# Design review: a nanobody against an ABM domain-containing protein

The target was an ABM domain-containing protein from Actinomycetes.

Target sequence: MVMSMHWAEATPEQYDTVRDAVRWEEIPAAGGQMHVAWFDAQGLHVTDVWESQQAFETFFAERLAPAIQKAGITGAPDTSFHPLHRRHIAPDVSGAA

Starting nanobody, numbered sequentially along the chain: EVQLLESGGGEVQPGGSLRLSCAASGFSLTFLHLSWYRQAPGKQREWVSTISYDGRTEYAESVKGRFTISRDNAKNTLYLQMSSLRAEDTAVYYCAAGSMFTPPSYRRDPEAYLYWGQGTLVTVKP

Co-folded model of the target and the binder:
């Protein structure tokens, strides 16, 4: 399952606050496989790979949403879910960057 | 630990009022659609009301004008204010929380809900 998410009003500082609070790099989300995040003039963009949509929704409700609220991020994300066609990771790519 | 816990049920005379509460622990209600369901003895579980993550409300025709659903995200709690109660309102009342990603057409479908409470009994005397 591929998830695309866009937060128009999230800043790099708010993203880092949420990452530090949730610690998903040290305490992996059940069913989480890949996470890519980037910013442009339209805000925060996230592309994730998950085992299922339900696995993401559980992580969002139990771990992300409380931290998002505490970091002061307003609005709701624009989100879409798509079937995974193919995933490939270069052999020497590991960990957080 | 993840839990929804209803309270405020009890016995009441016809025409009376009750306020049900549903407290969440272990997860945030903020981005969830929240609903009340009820089940009378020997009947199927029936949708009562929904409040969306952005505050929009919907009601079953049988309770419109008598019941008010509300949420307090700061207290992580869902409410149902019931007034003008009737004998046919006697049931176990359940709260449920579902993903903000659930399409509007599925918000009355019990299969669309992630978390369920254990229920609280409301009895309206004949």
């Amino acid at each position: 399952m591929v998830m695309s998410m866009h937060w128009a009003e999230a800043t790099p500082e708010q993203y880092d606050t949420v990452r530090d609070a949730v610690r998903w790099e040290e305490i992996p989300a059940a069913g989480g496989q890949m996470h890519v995040a980037w910013f442009d003039a339209q805000g925060l963009h996230v592309t994730d790979v998950w085992e299922s949509q339900q696995a993401f929704e559980t992580f969002f409700a139990e771990r992300l949403a409380p931290a998002i609220q505490k970091a002061g991020i307003t609005g709701a994300p624009d989100t879409s879910f798509h079937p995974l066609h193919r995933r490939h990771i270069a052999p020497d790519v590991s960990g957080a960057a | 630990e993840v839990q929804l816990l209803e309270s405020g049920g009890g016995e009441v005379q016809p025409g009376g009022s009750l306020r049900l509460s549903c407290a969440a622990s272990g997860f945030s209600l903020t981005f969830l659609h929240l609903s009340w369901y009820r089940q009378a003895p020997g009947k199927q579980r029936e949708w009562v009301s929904t409040i969306s993550y952005d505050g929009r409300t919907e009601y079953a025709e049988s309770v419109k004008g008598r019941f008010t659903i509300s949420r307090d995200n700061a207290k992580n709690t869902l409410y149902l204010q019931m007034s003008s109660l009737r004998a046919e309102d006697t049931a176990v009342y359940y709260c449920a929380a579902g993903s903000m990603f659930t399409p509007p057409s599925y918000r009355r479908d019990p299969e669309a809900y992630l978390y369920w409470g254990q229920g609280t009994l409301v009895t309206v005397k004949p």

All structures and binding effects described here were computed, and none were measured.

## 1. L114K

Leu114, in the binder's CDR3, only grazed target Gln54 and Glu57. With L114K, the nanobody was predicted to bind far more loosely than the starting design. No reliable complex emerged, and the edit was dropped. Leucine's marginal contacts did not explain so large a loss, especially as lysine might have paired with the nearby glutamate.

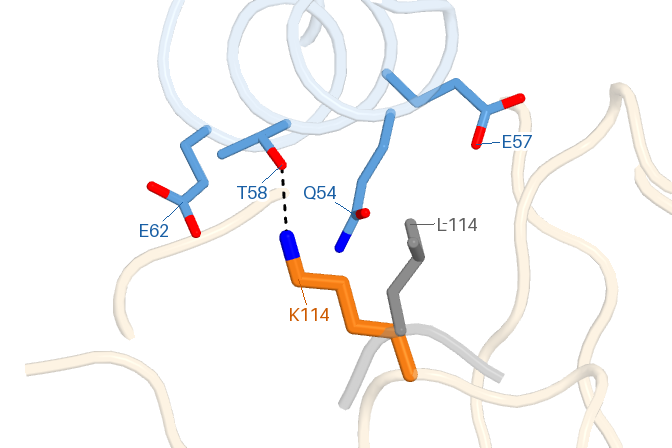
L114K beside target Gln54, Glu57, Thr58 and Glu62, with the old side chain gray, the new one orange and target residues blue. Only one of the repeated predictions is pictured each time, with dashes for its possible hydrogen bonds; the text counts only contacts that most of the models share.

## 2. S28L

Ser28 in CDR1 made a backbone-to-backbone hydrogen bond with target Ala61 and lay against Ala65 and Pro66. Predicted binding after S28L was on par with that of the starting design, which was retained.

Leu28 kept only the Pro66 contact, and binder Thr30 stopped packing against target Gln69. Meanwhile, binder Phe101 reached target Pro77, and binder Leu114 settled against target Gln54 and Glu57. The gains and losses may have cancelled out.

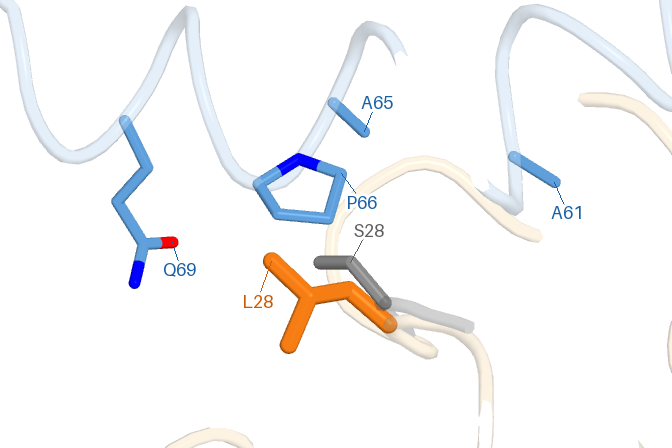
S28L with target Ala61, Ala65, Pro66 and Gln69.

## 3. F101R

Phe101 in CDR3 rested against target Phe56, Glu57, Thr79 and Phe81. As a result of F101R, predicted affinity fell, and phenylalanine stayed.

Arg101 formed a salt bridge with target Glu57 and touched Gln53, but left the aromatic patch. Binder Met100 shifted from target Pro77 to Glu57, which binder Ser99 no longer contacted. The new charge pair apparently could not repay the loss of a ring packed among other rings.

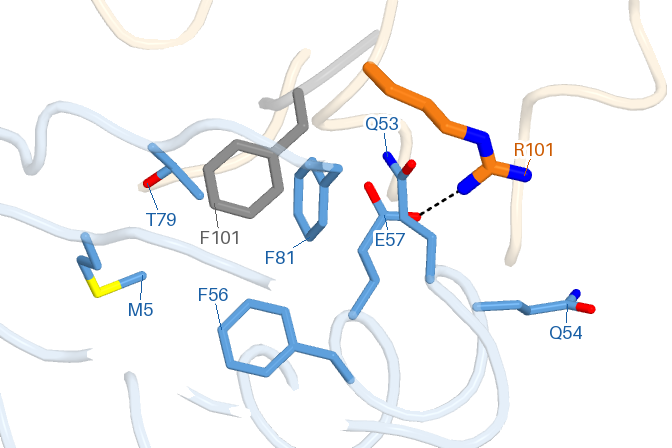
F101R with target Gln53, Phe56, Glu57, Thr79 and Phe81.

## 4. M100W + F101Y

In CDR3, Met100 touched target Pro77, while Phe101 occupied the patch around target Phe56 and Phe81. With M100W + F101Y, the binder was predicted to hold the target far more loosely than the starting design.

It had no dependable bound structure, and neither edit was kept. Tryptophan's bulk or a tyrosine hydroxyl in a largely nonpolar site could have been responsible, but the pair did not separate them.

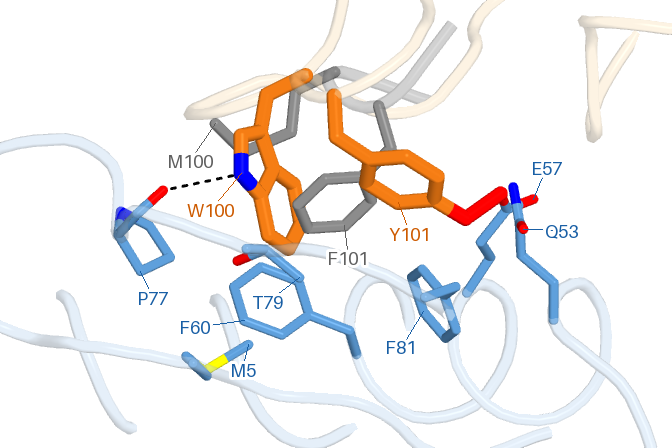
M100W + F101Y with target Met5, Phe60, Pro77, Thr79 and Phe81.

## 5. L29I + F31Y

In CDR1, Leu29 had no stable target contact, whereas Phe31 sat among target Trp7, Phe60, Ala65, Ile68 and Ala76. Computed binding after L29I + F31Y was better than that of the starting design, making this the best design so far.

Tyr31 kept most of the ring's contacts, traded target Ile68 for Pro77 and hydrogen-bonded to the backbone of target Gly75. Ile29 remained out of steady contact. Binder Phe27 also gained target Ala61, and binder Leu114 gained target Gln54. A hydroxyl meeting backbone at the rim of a hydrophobic site was a plausible benefit, although neither edit was tested alone.

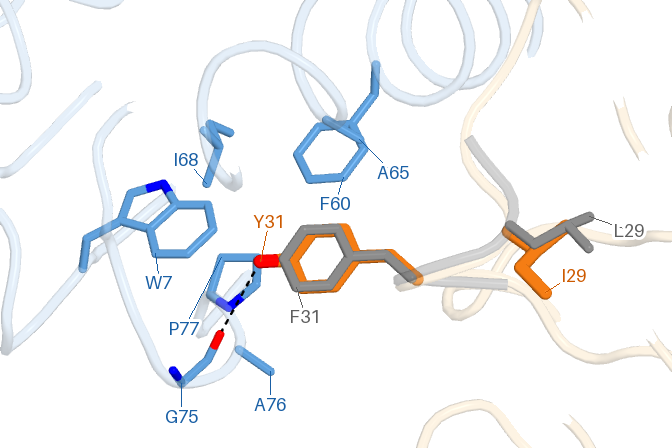
L29I + F31Y with target Trp7, Phe60, Ile68, Gly75 and Pro77.

## 6. S28N + Y115K

Binder Ser28 now hydrogen-bonded to target Gln69, in addition to its contacts with Ala61, Ala65 and Pro66. Tyr115 in CDR3 leaned on target Glu62 and hydrogen-bonded to it. S28N + Y115K cost a large amount of predicted affinity, and the pair was discarded.

The binder could not be placed reliably. Asparagine may have crowded the target helix, or flexible lysine may have been a poor substitute for the tyrosine ring despite its complementary charge.

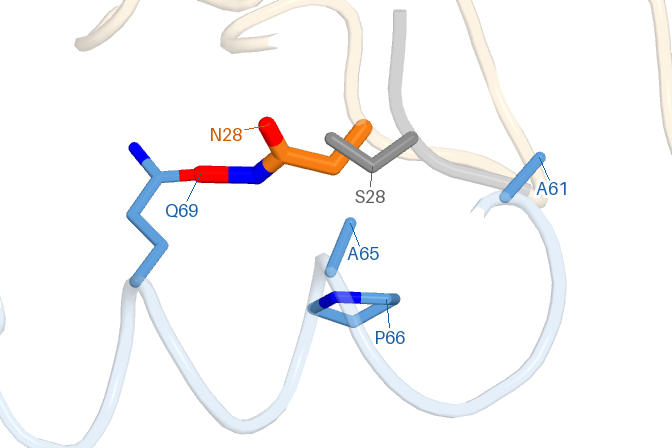
S28N with target Ala61, Ala65, Pro66 and Gln69.

## 7. F27R + T30H

In CDR1, Phe27 covered target Ala61 and Glu62, and Thr30 touched and hydrogen-bonded to target Gln69. With F27R + T30H, the nanobody was expected to bind far more loosely than the best design so far.

No convincing binding mode remained, and both edits were set aside. The loss could have come from removing a flat ring from the helix surface, disturbing the threonine's hydrogen bond, or both.

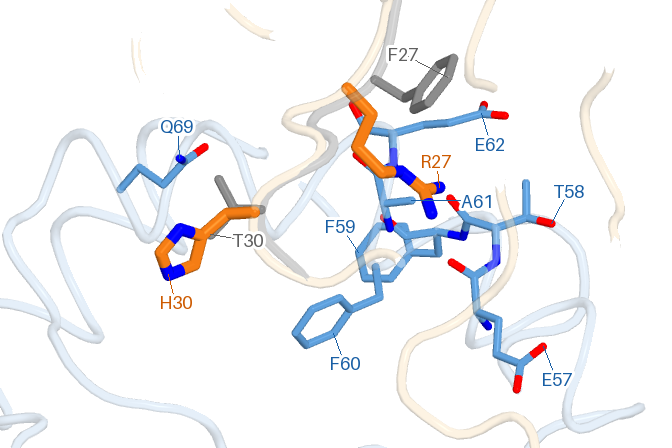
F27R + T30H overlaid on the earlier design's pose, with target Ala61, Glu62 and Gln69.

## 8. F27I + Y115M

Binder Phe27 and Tyr115 both met target Glu62, and Phe27 also reached target Ala61. Modelled binding after F27I + Y115M was far worse than that of the best design so far, so both rings stayed.

The complex was too uncertain to read contacts from. Both replacements were hydrophobic, which suggested that nonpolar character alone was insufficient. Ring shape or the tyrosine's hydrogen bond probably mattered.

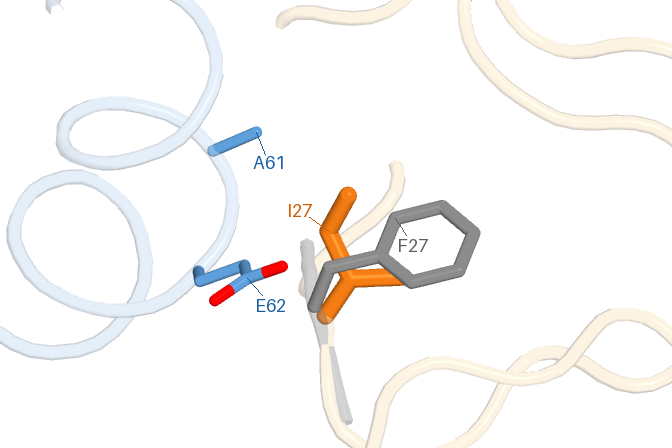
F27I with target Ala61 and Glu62.

## 9. S99H + F101N

Ser99 in CDR3 touched and hydrogen-bonded to target Glu57, and binder Phe101 lay against target Phe56, Glu57, Thr79 and Phe81. As a result of S99H + F101N, predicted affinity dropped steeply, and the edits were not carried forward.

No trustworthy pose was obtained. Small, polar asparagine seemed ill suited to the aromatic patch, in keeping with design 3, though the larger histidine may also have contributed.

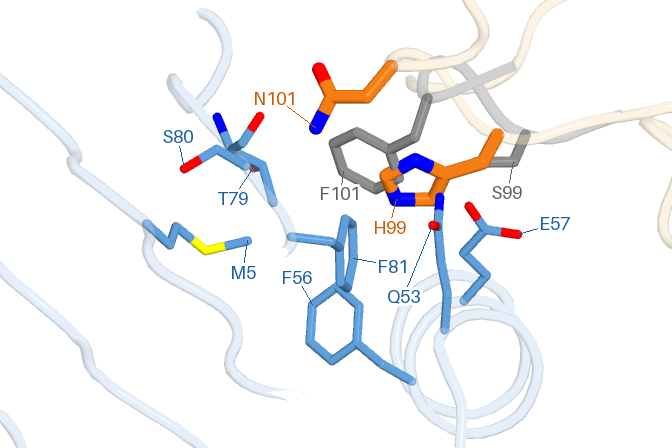
S99H + F101N with target Phe56, Glu57, Thr79 and Phe81.

## 10. L32M + P104S

Leu32 in CDR1 just brushed target Ala61, and Pro104 in CDR3 made no lasting target contact. With L32M + P104S, the nanobody was predicted to bind more tightly, and it became the best design so far.

Met32 packed against target Ala61, while Ser104 found no steady partner. Binder Phe101 gained target Met5 and Phe60 and left Glu57, to which binder Ser99 also lost its hydrogen bond. Methionine's reach may have improved the fit, or removing proline may have let CDR3 seat its ring deeper. The credit could not be divided.

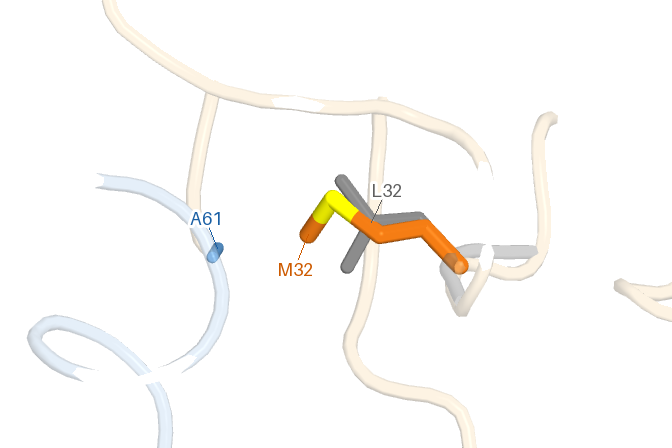
L32M with target Ala61.

## 11. T30L + Y31I

Binder Thr30 hydrogen-bonded to target Gln69. Its neighbour Tyr31 sat among target Trp7, Phe60, Ala65, Ile68 and Pro77 and bonded to the Gly75 backbone. Predicted binding after T30L + Y31I was far worse than that of the best design so far, and the pair was rejected.

The binder had no well-defined position. Neither new side chain could hydrogen-bond, and shorter, branched isoleucine probably could not fill the ring's site.

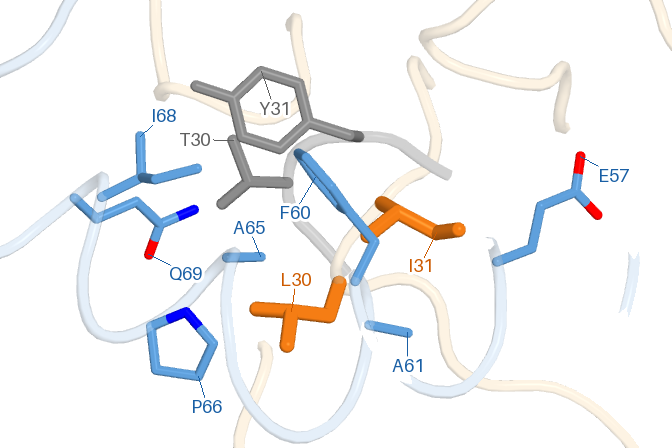
T30L + Y31I with target Phe60, Ala65, Ile68 and Gln69.

## 12. Y31K + Y115S

Binder Tyr31 filled the site by target Trp7 and Phe60, and binder Tyr115 engaged target Glu62. As a result of Y31K + Y115S, much of the computed affinity was lost, and both tyrosines were retained.

No credible complex was predicted. Lysine would have brought a charge into nonpolar surroundings, and serine was probably too short to put its hydroxyl where tyrosine's had been. Either could have caused the loss.

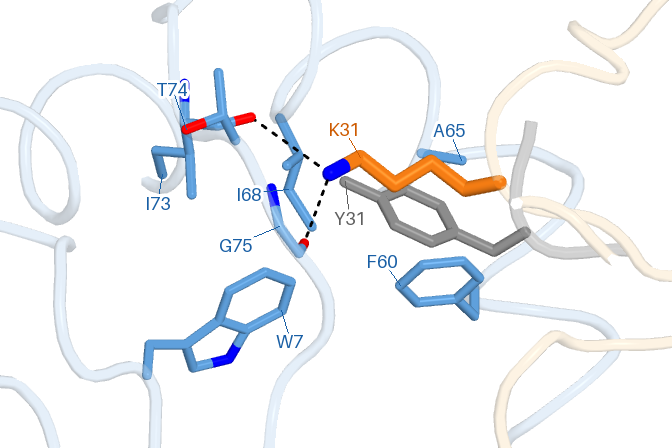
Y31K with target Trp7, Phe60, Ala65, Ile68 and Gly75.

## 13. S28N + Y115W

Binder Ser28 ran along the target helix at Ala61, Ala65, Pro66 and Gln69, while binder Tyr115 hydrogen-bonded to target Glu62. With S28N + Y115W, the nanobody was predicted to bind far more loosely, and neither edit was adopted.

Its placement was unresolved. Tryptophan kept aromatic character but changed the ring's size and donor position. Because design 6 also contained S28N, asparagine could equally have explained both losses, even though leucine had been tolerated there in the starting design.

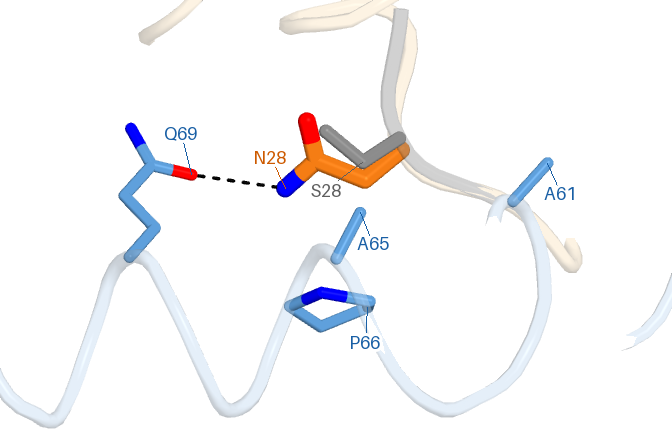
S28N with target Ala61, Ala65, Pro66 and Gln69.

## 14. G26S + F27R

Gly26 in CDR1 made only glancing contact with target Glu62, and binder Phe27 lay over target Ala61 and Glu62. Expected binding after G26S + F27R was far worse than that of the best design so far, which stayed unchanged.

As in design 7, a variant with Arg27 gave no reliable pose. That pointed toward the missing ring, although serine may also have restricted a backbone shape available to glycine.

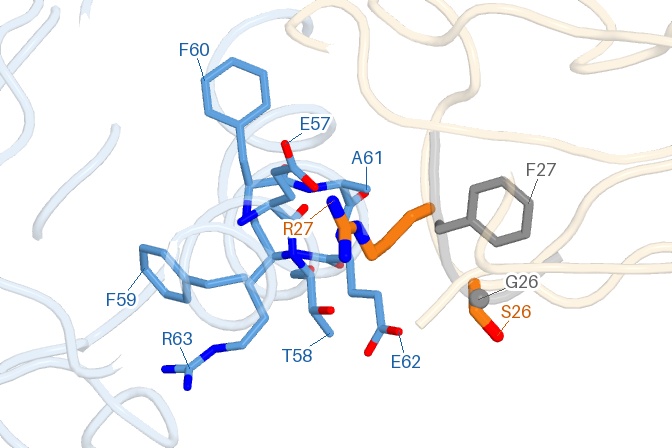
G26S + F27R overlaid on the earlier design's pose, with target Ala61, Glu62 and Arg63.

## 15. F27K + L114N

Binder Phe27 contacted target Ala61 and Glu62, and binder Leu114 by now rested against target Gln54 and Glu57. F27K + L114N brought a large loss of predicted affinity, and the pair was dropped.

New contacts could not be assigned with confidence. Both edits replaced hydrophobic side chains with polar ones, so lost packing was a likely cause. Even glutamate and glutamine have carbon stems for nonpolar groups to lie on.

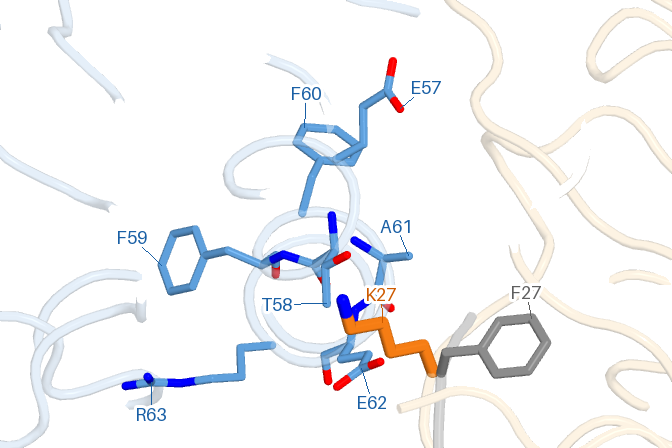
F27K overlaid on the earlier design's pose, with target Ala61, Glu62 and Arg63.

## 16. T102Q

Thr102 in CDR3 scarcely reached target Glu57. With T102Q, the nanobody was predicted to bind more tightly, and it became the best design so far.

Gln102 hydrogen-bonded to target Glu57, and binder Met100 gained contact with target Ala76. This single edit accounted for the gain, probably because the longer side chain brought an amide donor to the carboxylate while binder Phe101 stayed in its aromatic patch.

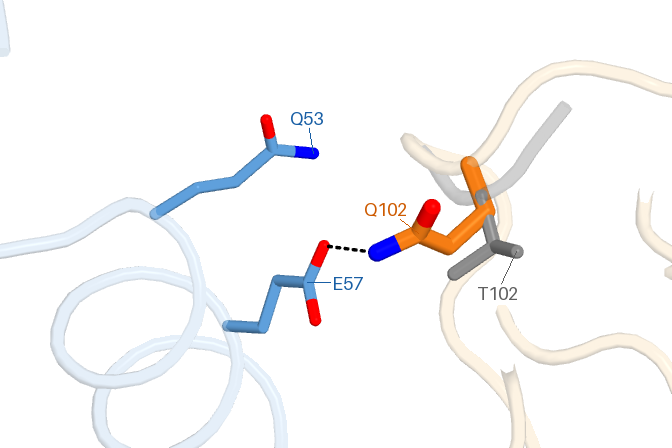
T102Q with target Gln53 and Glu57.

## 17. S99L

Ser99 in CDR3 still touched target Glu57, without its earlier hydrogen bond. Predicted binding after S99L was worse than that of the best design so far, and serine was kept.

Leu99 contacted target Phe60 as well as Glu57. However, binder Met32 lost target Ala61, and binder Phe101 lost both target Pro77 and a backbone hydrogen bond to target Gln53. The extra bulk seemed to win a local contact by unseating its neighbours.

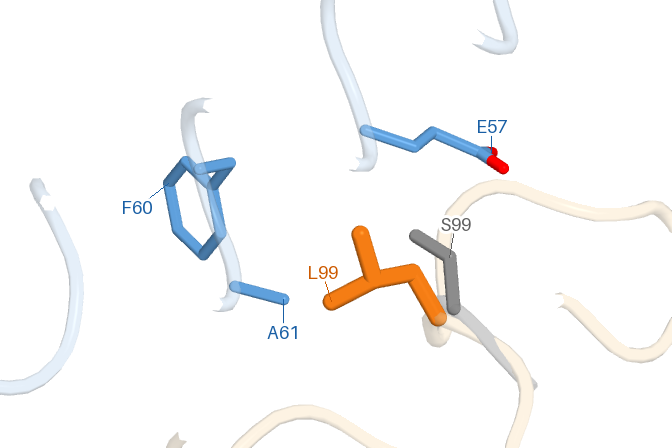
S99L with target Glu57, Phe60 and Ala61.

## The best design

Design 16 was the best overall. It carried L29I + F31Y + L32M + T102Q + P104S and was predicted to bind far better than the starting design, with a confidently modelled interface.

Final sequence: EVQLLESGGGEVQPGGSLRLSCAASGFSITYMHLSWYRQAPGKQREWVSTISYDGRTEYAESVKGRFTISRDNAKNTLYLQMSSLRAEDTAVYYCAAGSMFQPSSYRRDPEAYLYWGQGTLVTVKP

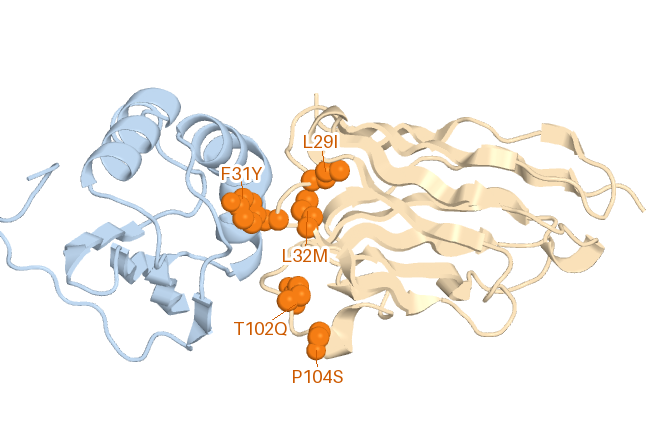
The whole final complex, with the target pale blue, the binder pale orange and side chains that differ from the start as orange spheres.

## What this target wants from a binder

The predictions favored aromatic anchors at binder positions 31 and 101. Tyr31 occupied the site lined by target Trp7, Phe60, Ala65, Ala76 and Pro77. Its hydrogen bond to target Gly75 was absent from the final model, so ring packing was the more consistent feature. Binder Phe101 occupied the patch around target Met5, Phe56, Phe60 and Phe81.

Around these anchors, the predictions favored keeping binder Phe27 and Tyr115 against target Glu62, and binder Leu114 against target Gln54 and Glu57. The binder's small Ser28 and Thr30 supplied hydrogen bonds to target Gln69. Target Glu57 was best served by a long, neutral donor at binder position 102 and a small residue at 99. Binder Ile29, Tyr31, Met32 and Ser104 were favored only as members of pairs.

The predictions argued against positive charges aimed at the target's glutamates, added bulk at binder position 99, and removal of the rings at 27, 31, 101 and 115. Most steep losses came from paired edits, so the firmest individual warnings were against L114K, F101R and S99L.